Q: A phenylalanine on one of the target's strands sits near a helix crowded with charged side chains. What are the proteins meeting there?

A: The target is a BrnT family toxin from Microcystis, possibly just one domain, and the binder is a nanobody. Every structure and binding outcome here comes from computation, with nothing measured.

Q: The target's sequence is: MKYEWDQDKSDANLEKHGLSFEDAPLVFGGKCVTFEDSRFVYGEIRYITLGKLKGRVVLIVHTPRSNKTRIISMRKANNREQKIYQKRLEEN

The starting nanobody is: QVQLVESGGGLVQPGRSLRLSCAASGYDIEIHYSAWYRQAPGKQRELVASINPLGNTNYADSVKGRFTISRDNGKNTVYLQMNSLKPEDTAVYYCNVGKKKYWGQGTQVTVSS

In silico complex, binder last:
């Protein structure tokens, strides 16, 4: 899987959230739960993925671009999002 | 076993409102996709509204601004508030959870003078 992002946005994300987009491939390499975000304002299909990074559940917003995954944002999951992630993994 | 019980359908005049309910058991709607579909006679079943566990919603163009999907996780129930009903909204409405995995029996909505 190939990844891309805006480096200025990755730097801003690191400053704001303590998370660099460089770590997104580690999250996608583990167990993930993904939802489609069809909100009209984007003009493109976006996805929201819950996964683990270094023992914590994180949320990644991303969109497909040809044969790449474009990373838009990353943050720590809140308590409700962590519950969703854990419950979905436990259903299997 | 998963059960979906729809209610709230009926015969109403154009311009009126109805609220559909879908009570789920055996399946946790808090962590799964929920949706309302409808099917008019001789037509294919179509998506009306959907909501994912994160609260993101999607609506068919024909119902935007008039219909609202919502849920009550405590009651494990999905709702469709239908305002400003038109004759073209006449259909059997189906509750769906789990992205086409589980379906209710359907509830008839008829909008007619």
């Amino acid at each position: 899987m190939k990844y891309e992002w805006d480096q200025d946005k990755s730097d801003a994300n690191l400053e704001k959230h303590g998370l660099s987009f460089e770590d997104a491939p580690l999250v996608f390499g583990g167990k993930c739960v993904t939802f489609e975000d069809s909100r009209f304002v984007y003009g493109e299909i976006r996805y929201i993925t819950l996964g683990k990074l270094k023992g914590r559940v994180v949320l990644i917003v991303h969109t497909p671009r040809s044969n790449k995954t474009r990373i838009i944002s990353m943050r720590k999951a809140n308590n409700r999002e962590q519950k969703i992630y854990q419950k979905r993994l436990e259903e299997n | 076993q998963v059960q979906l019980v729809e209610s709230g359908g009926g015969l109403v005049q154009p311009g009126r409102s109805l609220r559909l309910s879908c009570a789920a058991s055996g399946y946790d709607i808090e962590i799964h996709y929920s949706a309302w579909y409808r099917q008019a006679p001789g037509k294919q079943r179509e998506l009306v509204a959907s909501i994912n566990p994160l609260g993101n919603t999607n609506y068919a163009d024909s119902v935007k601004g008039r219909f609202t999907i919502s849920r009550d996780n405590g009651k494990n129930t999905v709702y469709l508030q239908m305002n400003s009903l038109k004759p073209e909204d006449t259909a059997v409405y189906y509750c769906n959870v789990g992205k086409k995995k589980y379906w209710g029996q359907g509830t008839q909505v008829t909008v007619s003078s």

How do they fit together?

A: Numbering runs sequentially along each chain, without an antibody scheme. The binder's CDR1 loop faces the target's helix, with Ile31 against Ile84, Lys87 and Arg88. In CDR2, Pro53 and Leu54 cover that phenylalanine, the target's Phe35. Each variant mutates the template, meaning the best binder so far.

Q: What comes of isoleucine 31 to tyrosine, asparagine 56 to histidine and lysine 99 to serine?

A: Computed binding goes up, and this becomes the template. Tyr31 keeps isoleucine's helix contacts, His56 hydrogen-bonds to the target's Arg39, and Ser99 in CDR3 to its Glu36. The binder also shifts, trading Asp28's salt bridge with the target's Lys87 for one from Glu30 to its Arg80. The new polar contacts may help, but no mutation can be credited alone.

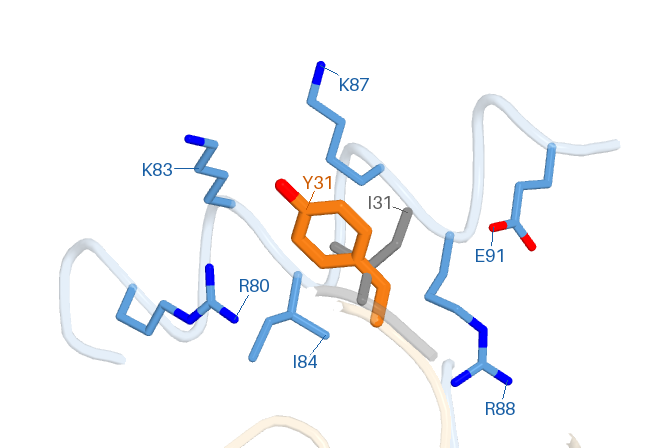
Isoleucine 31 to tyrosine near the target's Ile84, Lys87 and Arg88, with the old side chain gray, the new orange and target residues blue. Throughout, dashed lines are the polar contacts of just the one model drawn; a bond that most other predictions lack is treated as absent in the text.

Q: And tyrosine 31 to arginine with threonine 57 to asparagine?

A: The predicted loss is large. Arg31 pairs with the target's Glu91, but leaves Ile84 and Lys87 and sits near the equally positive Arg88 as the binder shifts. Repulsion and lost packing probably outweigh the salt bridge. Position 57 only grazes the target either way.

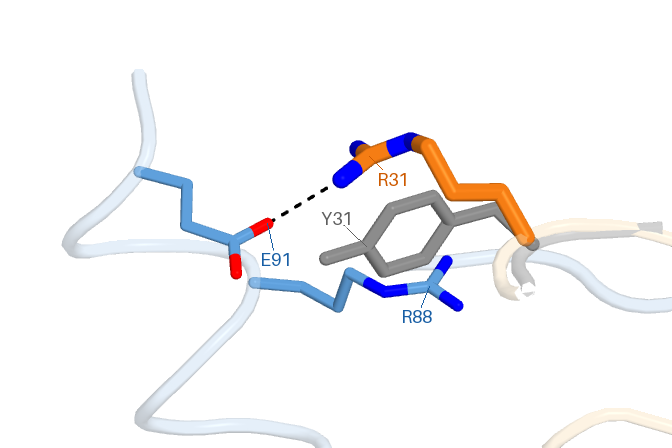
Tyrosine 31 to arginine near the target's Arg88 and Glu91, with the old binder laid onto the new pose.

Q: What about tyrosine 31 to tryptophan and proline 53 to tyrosine?

A: That falls far behind in the prediction, with no reliable placement on the target. Pro53 fits against the target's Phe35 and Ile84, near Tyr31, so enlarging both may overcrowd the spot.

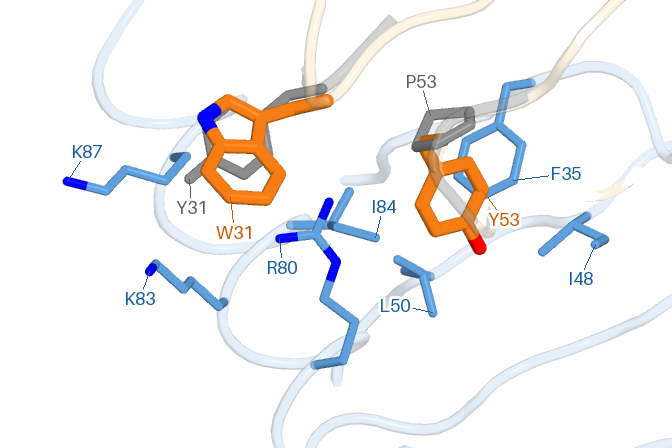
Tyrosine 31 to tryptophan and proline 53 to tyrosine, overlaid on the template's pose near the target's Phe35 and Ile84.

Q: Leucine 54 to serine, with serine 99 to methionine?

A: Computed binding drops sharply, and the pose is uncertain. Serine offers little of leucine's nonpolar surface to the target's Phe35, Glu81 and Ile84, while methionine lacks the hydroxyl suited to its Glu36. Either could matter.

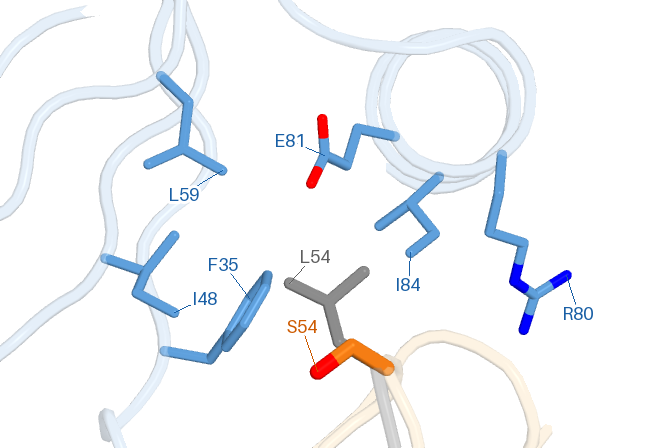
Leucine 54 to serine, overlaid on the template's pose near the target's Phe35, Glu81 and Ile84.

Q: Suppose the mutations are leucine 54 to histidine, histidine 56 to tryptophan and tyrosine 59 to valine?

A: A large predicted loss follows, without a dependable structure. A polar ring may suit the target's Phe35 less than leucine does, and tryptophan cannot accept a hydrogen bond from its Arg39 as histidine can. The binder's Tyr59 has no steady contact to lose.

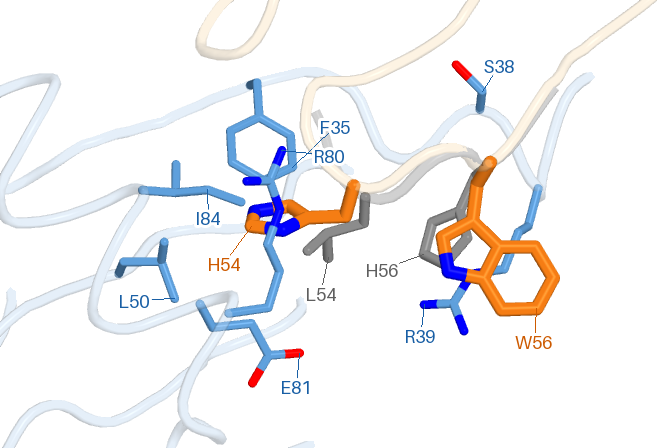
Leucine 54 to histidine and histidine 56 to tryptophan, overlaid on the template's pose near the target's Phe35 and Arg39.

Q: How do tyrosine 33 to lysine and asparagine 52 to tryptophan fare?

A: They come out far behind, and the prediction settles on no clear arrangement. In the template, Tyr33 rests on the target's Glu36, while Asn52 touches Phe35 and hydrogen-bonds to Glu36's backbone. Tryptophan may be too bulky for that close approach.

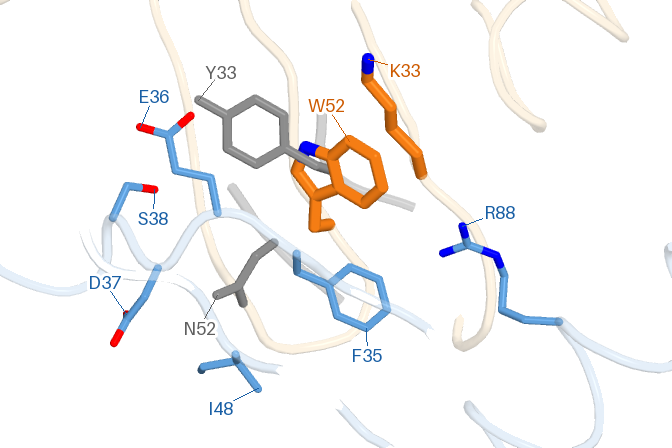
Asparagine 52 to tryptophan and tyrosine 33 to lysine near the target's Phe35 and Glu36.

Q: What follows from glutamate 30 to threonine, tyrosine 33 to phenylalanine and serine 50 to isoleucine?

A: Computed binding goes down steeply, with no trustworthy pose. The mutations remove Glu30's charge beside the target's Arg80, Tyr33's hydroxyl, and Ser50's hydrogen-bonding group beside its Ser38. Which matters most is unresolved.

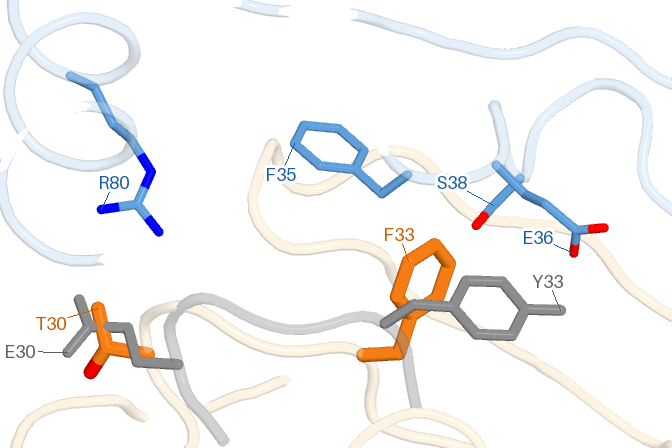
Tyrosine 33 to phenylalanine and glutamate 30 to threonine near the target's Glu36 and Arg80.

Q: And tyrosine 33 to tryptophan, threonine 57 to glycine and asparagine 58 to glycine?

A: This is a predicted loss. Trp33 adds hydrogen bonds to the target's Glu36 and Ser38, but Ser99 loses its bond to Glu36, and Gly58 gives up asparagine's packing on Ser38 and Val41. Adjacent glycines may also loosen CDR2.

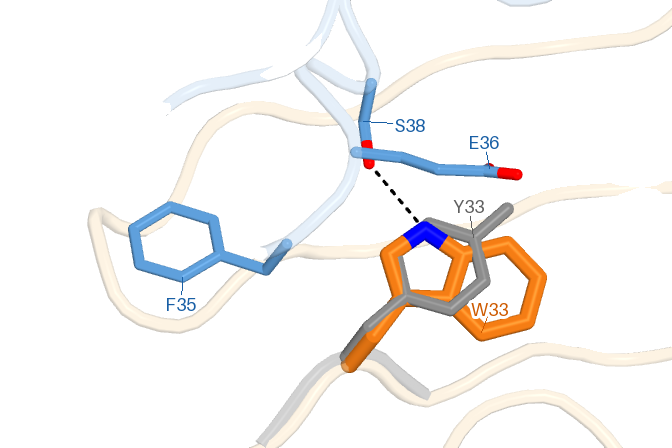
Tyrosine 33 to tryptophan near the target's Phe35, Glu36 and Ser38.

Q: What of histidine 32 to arginine with tyrosine 33 to proline?

A: The variant lands far behind in the prediction. Arg32 turns histidine's hydrogen bond with the target's Glu91 into a salt bridge, but both it and Tyr31 come off the target's Arg88. Pro33 leaves Glu36 and may distort CDR1.

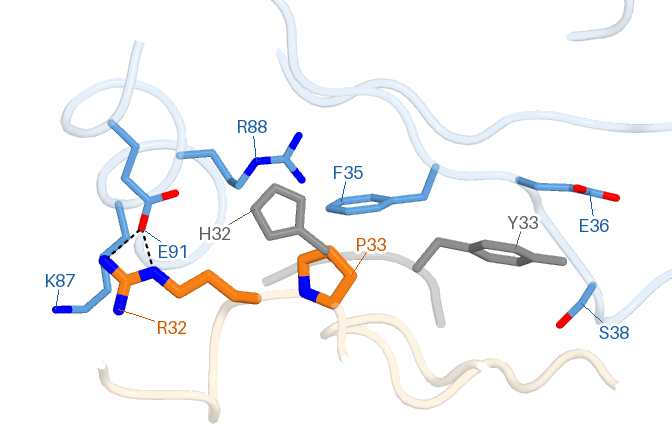
Histidine 32 to arginine and tyrosine 33 to proline near the target's Glu36, Arg88 and Glu91.

Q: Proline 53 to aspartate, threonine 57 to isoleucine and tyrosine 59 to phenylalanine?

A: Computed binding falls a long way, and the placement is unreliable. The binder's positions 57 and 59 contribute little contact, so suspicion falls on Asp53, a charge where proline meets the target's nonpolar Phe35 and Ile84.

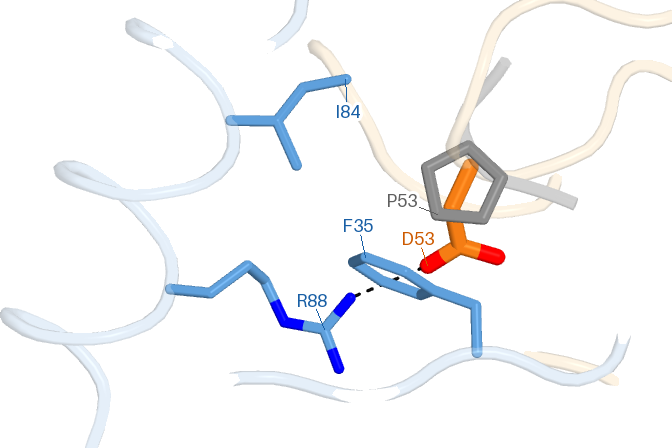
Proline 53 to aspartate near the target's Phe35, Ile84 and Arg88.

Q: How about tyrosine 31 to valine, leucine 54 to phenylalanine and asparagine 58 to lysine?

A: The prediction shows a heavy loss. Val31 retains the helix contacts, and Lys58 trades its position's packing for a salt bridge with the target's Glu36. Phe54 reaches the target's Ile48 and Leu50 but leaves Ile84, while Asn52 comes off Phe35 and Tyr33 off Glu36. The larger ring may disturb the fit along the strand.

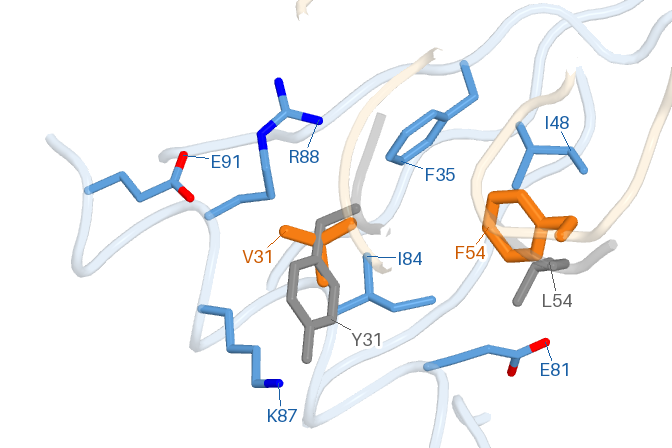
Leucine 54 to phenylalanine and tyrosine 31 to valine near the target's Phe35, Ile48, Ile84 and Arg88.

Q: What happens with glutamate 30 to glutamine and glycine 55 to aspartate?

A: The pair comes out ahead in the prediction and becomes the template. Gln30 lets go of the target's Arg80, and Asp55 takes over the salt bridge from a position that had no steady contact. CDR2 may offer the better approach to that arginine, though the mutations are not tested separately.

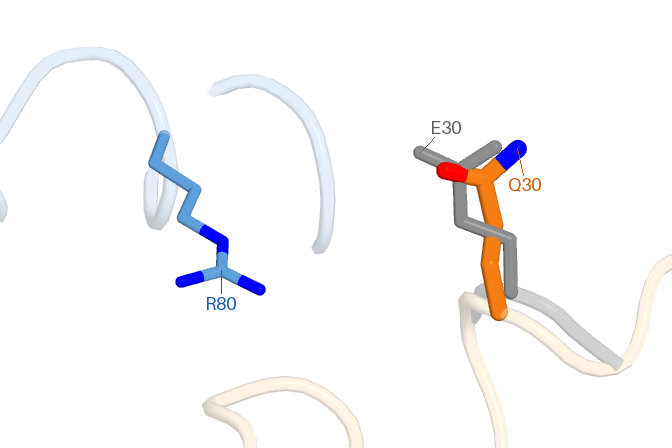
Glutamate 30 to glutamine near the target's Arg80.

Q: And leucine 54 to tryptophan with histidine 56 to glutamine?

A: Computed binding is much lower. Trp54 spreads onto the target's Ile48, Leu50 and Leu59 and hydrogen-bonds to Glu81, while Gln56 moves from the target's Arg39 to Asp37. However, the binder's Tyr31 and His32 both lose Arg88, suggesting that extra bulk in CDR2 costs CDR1 its fit.

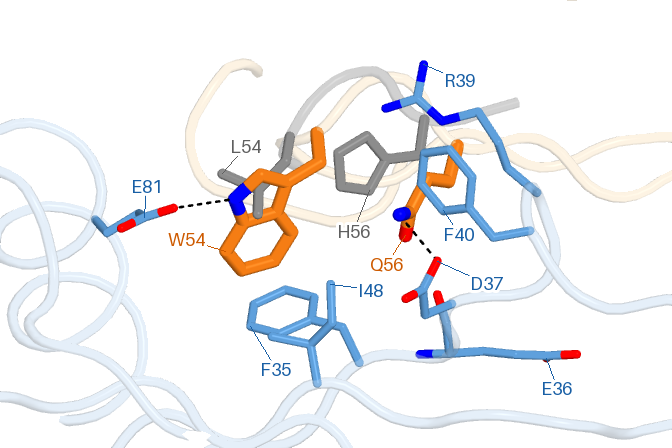
Leucine 54 to tryptophan and histidine 56 to glutamine near the target's Phe35, Asp37, Ile48 and Glu81.

Q: Where do serine 50 to arginine and threonine 57 to serine lead?

A: To a large predicted loss. Arg50 exchanges a hydrogen bond with the target's Ser38 for a salt bridge with Glu36, and position 57 stays marginal. Tyr31 loses packing on the target's Arg88 and His32 on Glu91, so fitting the long arginine may displace CDR1.

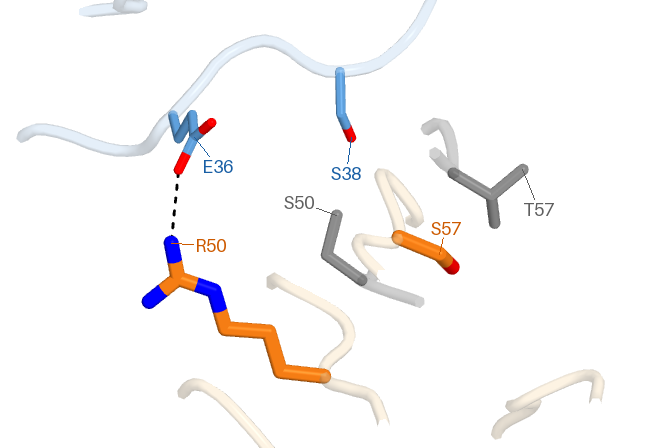
Serine 50 to arginine and threonine 57 to serine near the target's Glu36 and Ser38.

Q: What about aspartate 55 to tyrosine and histidine 56 to tyrosine?

A: They trail far behind in the prediction, with no convincing pose. Tyrosine cannot replace Asp55's salt bridge to the target's Arg80, and may fit less well than His56 against its Ser38 and Arg39.

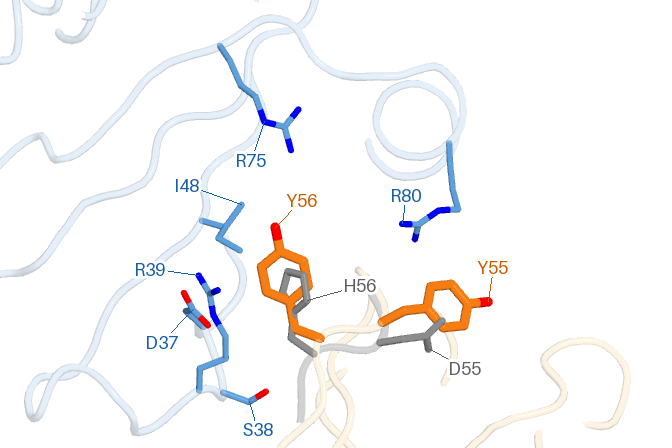
Histidine 56 to tyrosine and aspartate 55 to tyrosine near the target's Ser38, Arg39 and Arg80.

Q: Leucine 54 to aspartate, asparagine 58 to isoleucine and serine 99 to arginine?

A: Computed binding plunges, and the complex is left uncertain. Asp54 would put a negative charge beside the target's Phe35 and Glu81, plausibly a poor match for both. Asn58's packing and Ser99's hydrogen bond are also at stake.

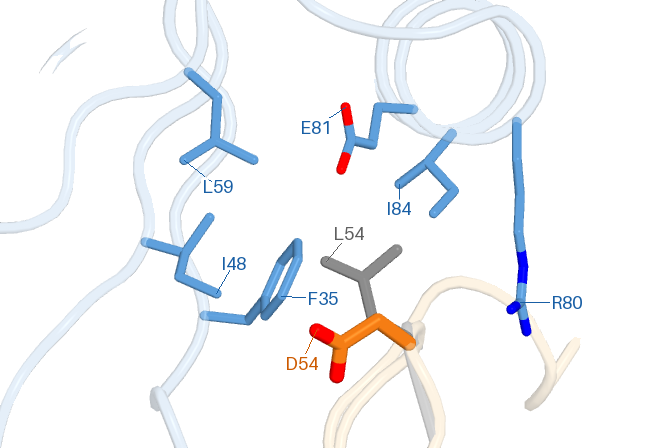
Leucine 54 to aspartate, overlaid on the template's pose near the target's Phe35, Glu81 and Ile84.

Q: How does proline 53 to leucine do alongside serine 99 to glycine?

A: It brings a steep predicted loss. Leu53 still touches the target's Phe35 and Ile84, but its backbone no longer bonds to Arg80. Gly99 loses the target's Glu36, as does Tyr33. Proline may contribute loop shape as well as nonpolar surface.

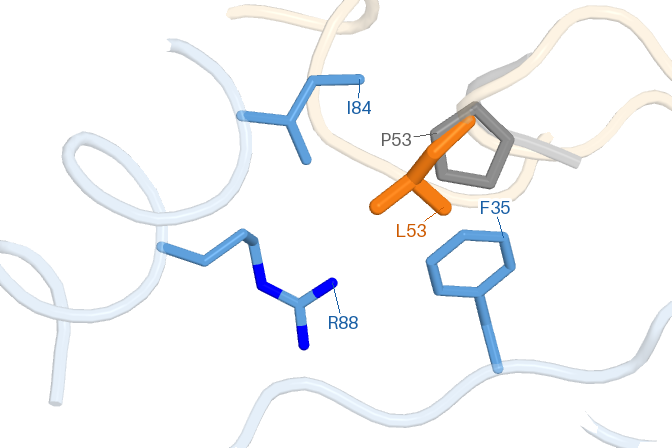
Proline 53 to leucine near the target's Phe35, Ile84 and Arg88.

Q: And tyrosine 33 to leucine with lysine 100 to glycine?

A: There is a predicted gain, making this the template. Leu33 rests on the target's Glu36 as tyrosine did, and position 100 has no steady contact before or after. His56 switches its hydrogen bond from the target's Arg39 to Asp37, while Ser50's bond to Ser38 and Pro53's to Arg80 disappear. These contacts do not clearly explain the gain.

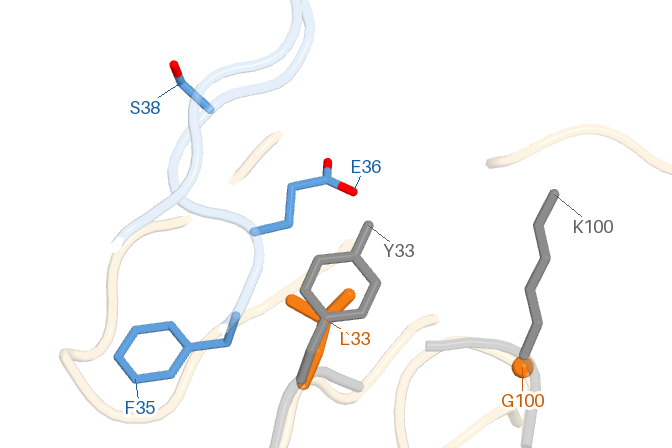
Tyrosine 33 to leucine and lysine 100 to glycine, with the target's Phe35, Glu36 and Ser38.

Q: What comes of glutamine 30 to tryptophan and tyrosine 59 to valine?

A: Computed binding goes down substantially. Gln30, which in this template hydrogen-bonds to the target's Arg80, gives way to a ring lying on Lys83, Ile84 and Lys87. The binder's Leu54 loses Ile84, perhaps a poor trade. Val59 removes little contact but could affect the nanobody's own fold.

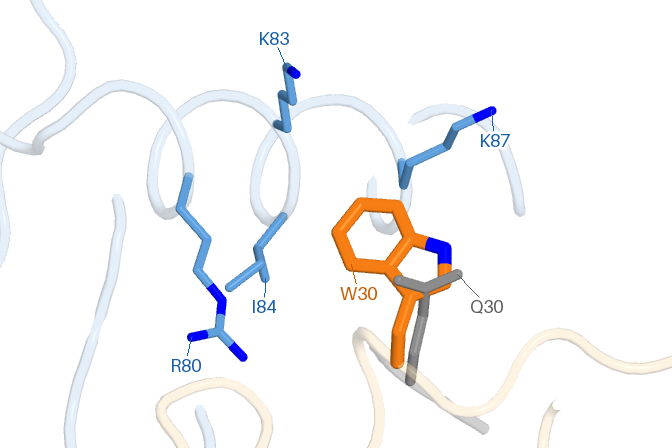
Glutamine 30 to tryptophan near the target's Arg80, Lys83, Ile84 and Lys87.

Q: Which design is best overall?

A: The template carrying Gln30, Tyr31, Leu33, Asp55, His56, Ser99 and Gly100 comes out far ahead of the start, with a confidently predicted interface.

Its sequence is: QVQLVESGGGLVQPGRSLRLSCAASGYDIQYHLSAWYRQAPGKQRELVASINPLDHTNYADSVKGRFTISRDNGKNTVYLQMNSLKPEDTAVYYCNVGSGKYWGQGTQVTVSS

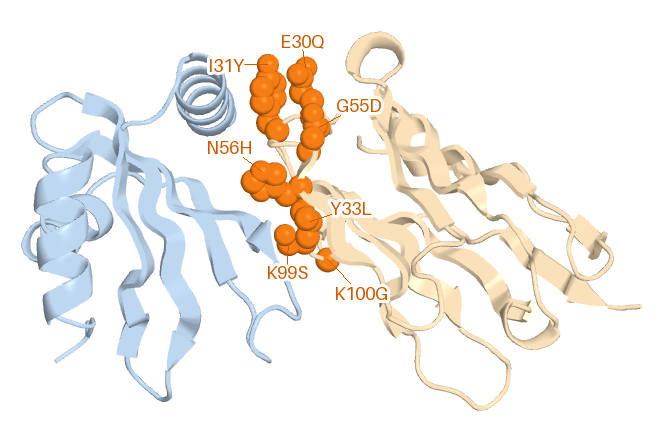
The final complex, with the target pale blue, the binder pale orange and side chains differing from the start as orange spheres.

Q: What does this target want from a binder?

A: The predictions favor compact nonpolar side chains, Pro53 and Leu54, over the target's Phe35 and Ile84. Every variant replacing either falls behind, though always with other mutations present. On the target's helix, they favor an uncharged residue such as Tyr31 across Ile84, Lys87 and Arg88, with His32 touching Arg88 and hydrogen-bonding to Glu91.

Along the target's stretch from Glu36 to Arg39, they favor modest polar side chains, Asn52, His56 and Asn58, with Leu33 resting on Glu36. The target's Arg80 suits a polar or acidic partner, supplied in the final structure by Gln30. Asp55 and Ser99 arrive with predicted gains, but their earlier bonds are not among the final contacts.

The predictions argue against charge or extra bulk at binder positions 53 and 54, and against new salt bridges or larger rings that come at the expense of CDR1's packing on the target's Arg88.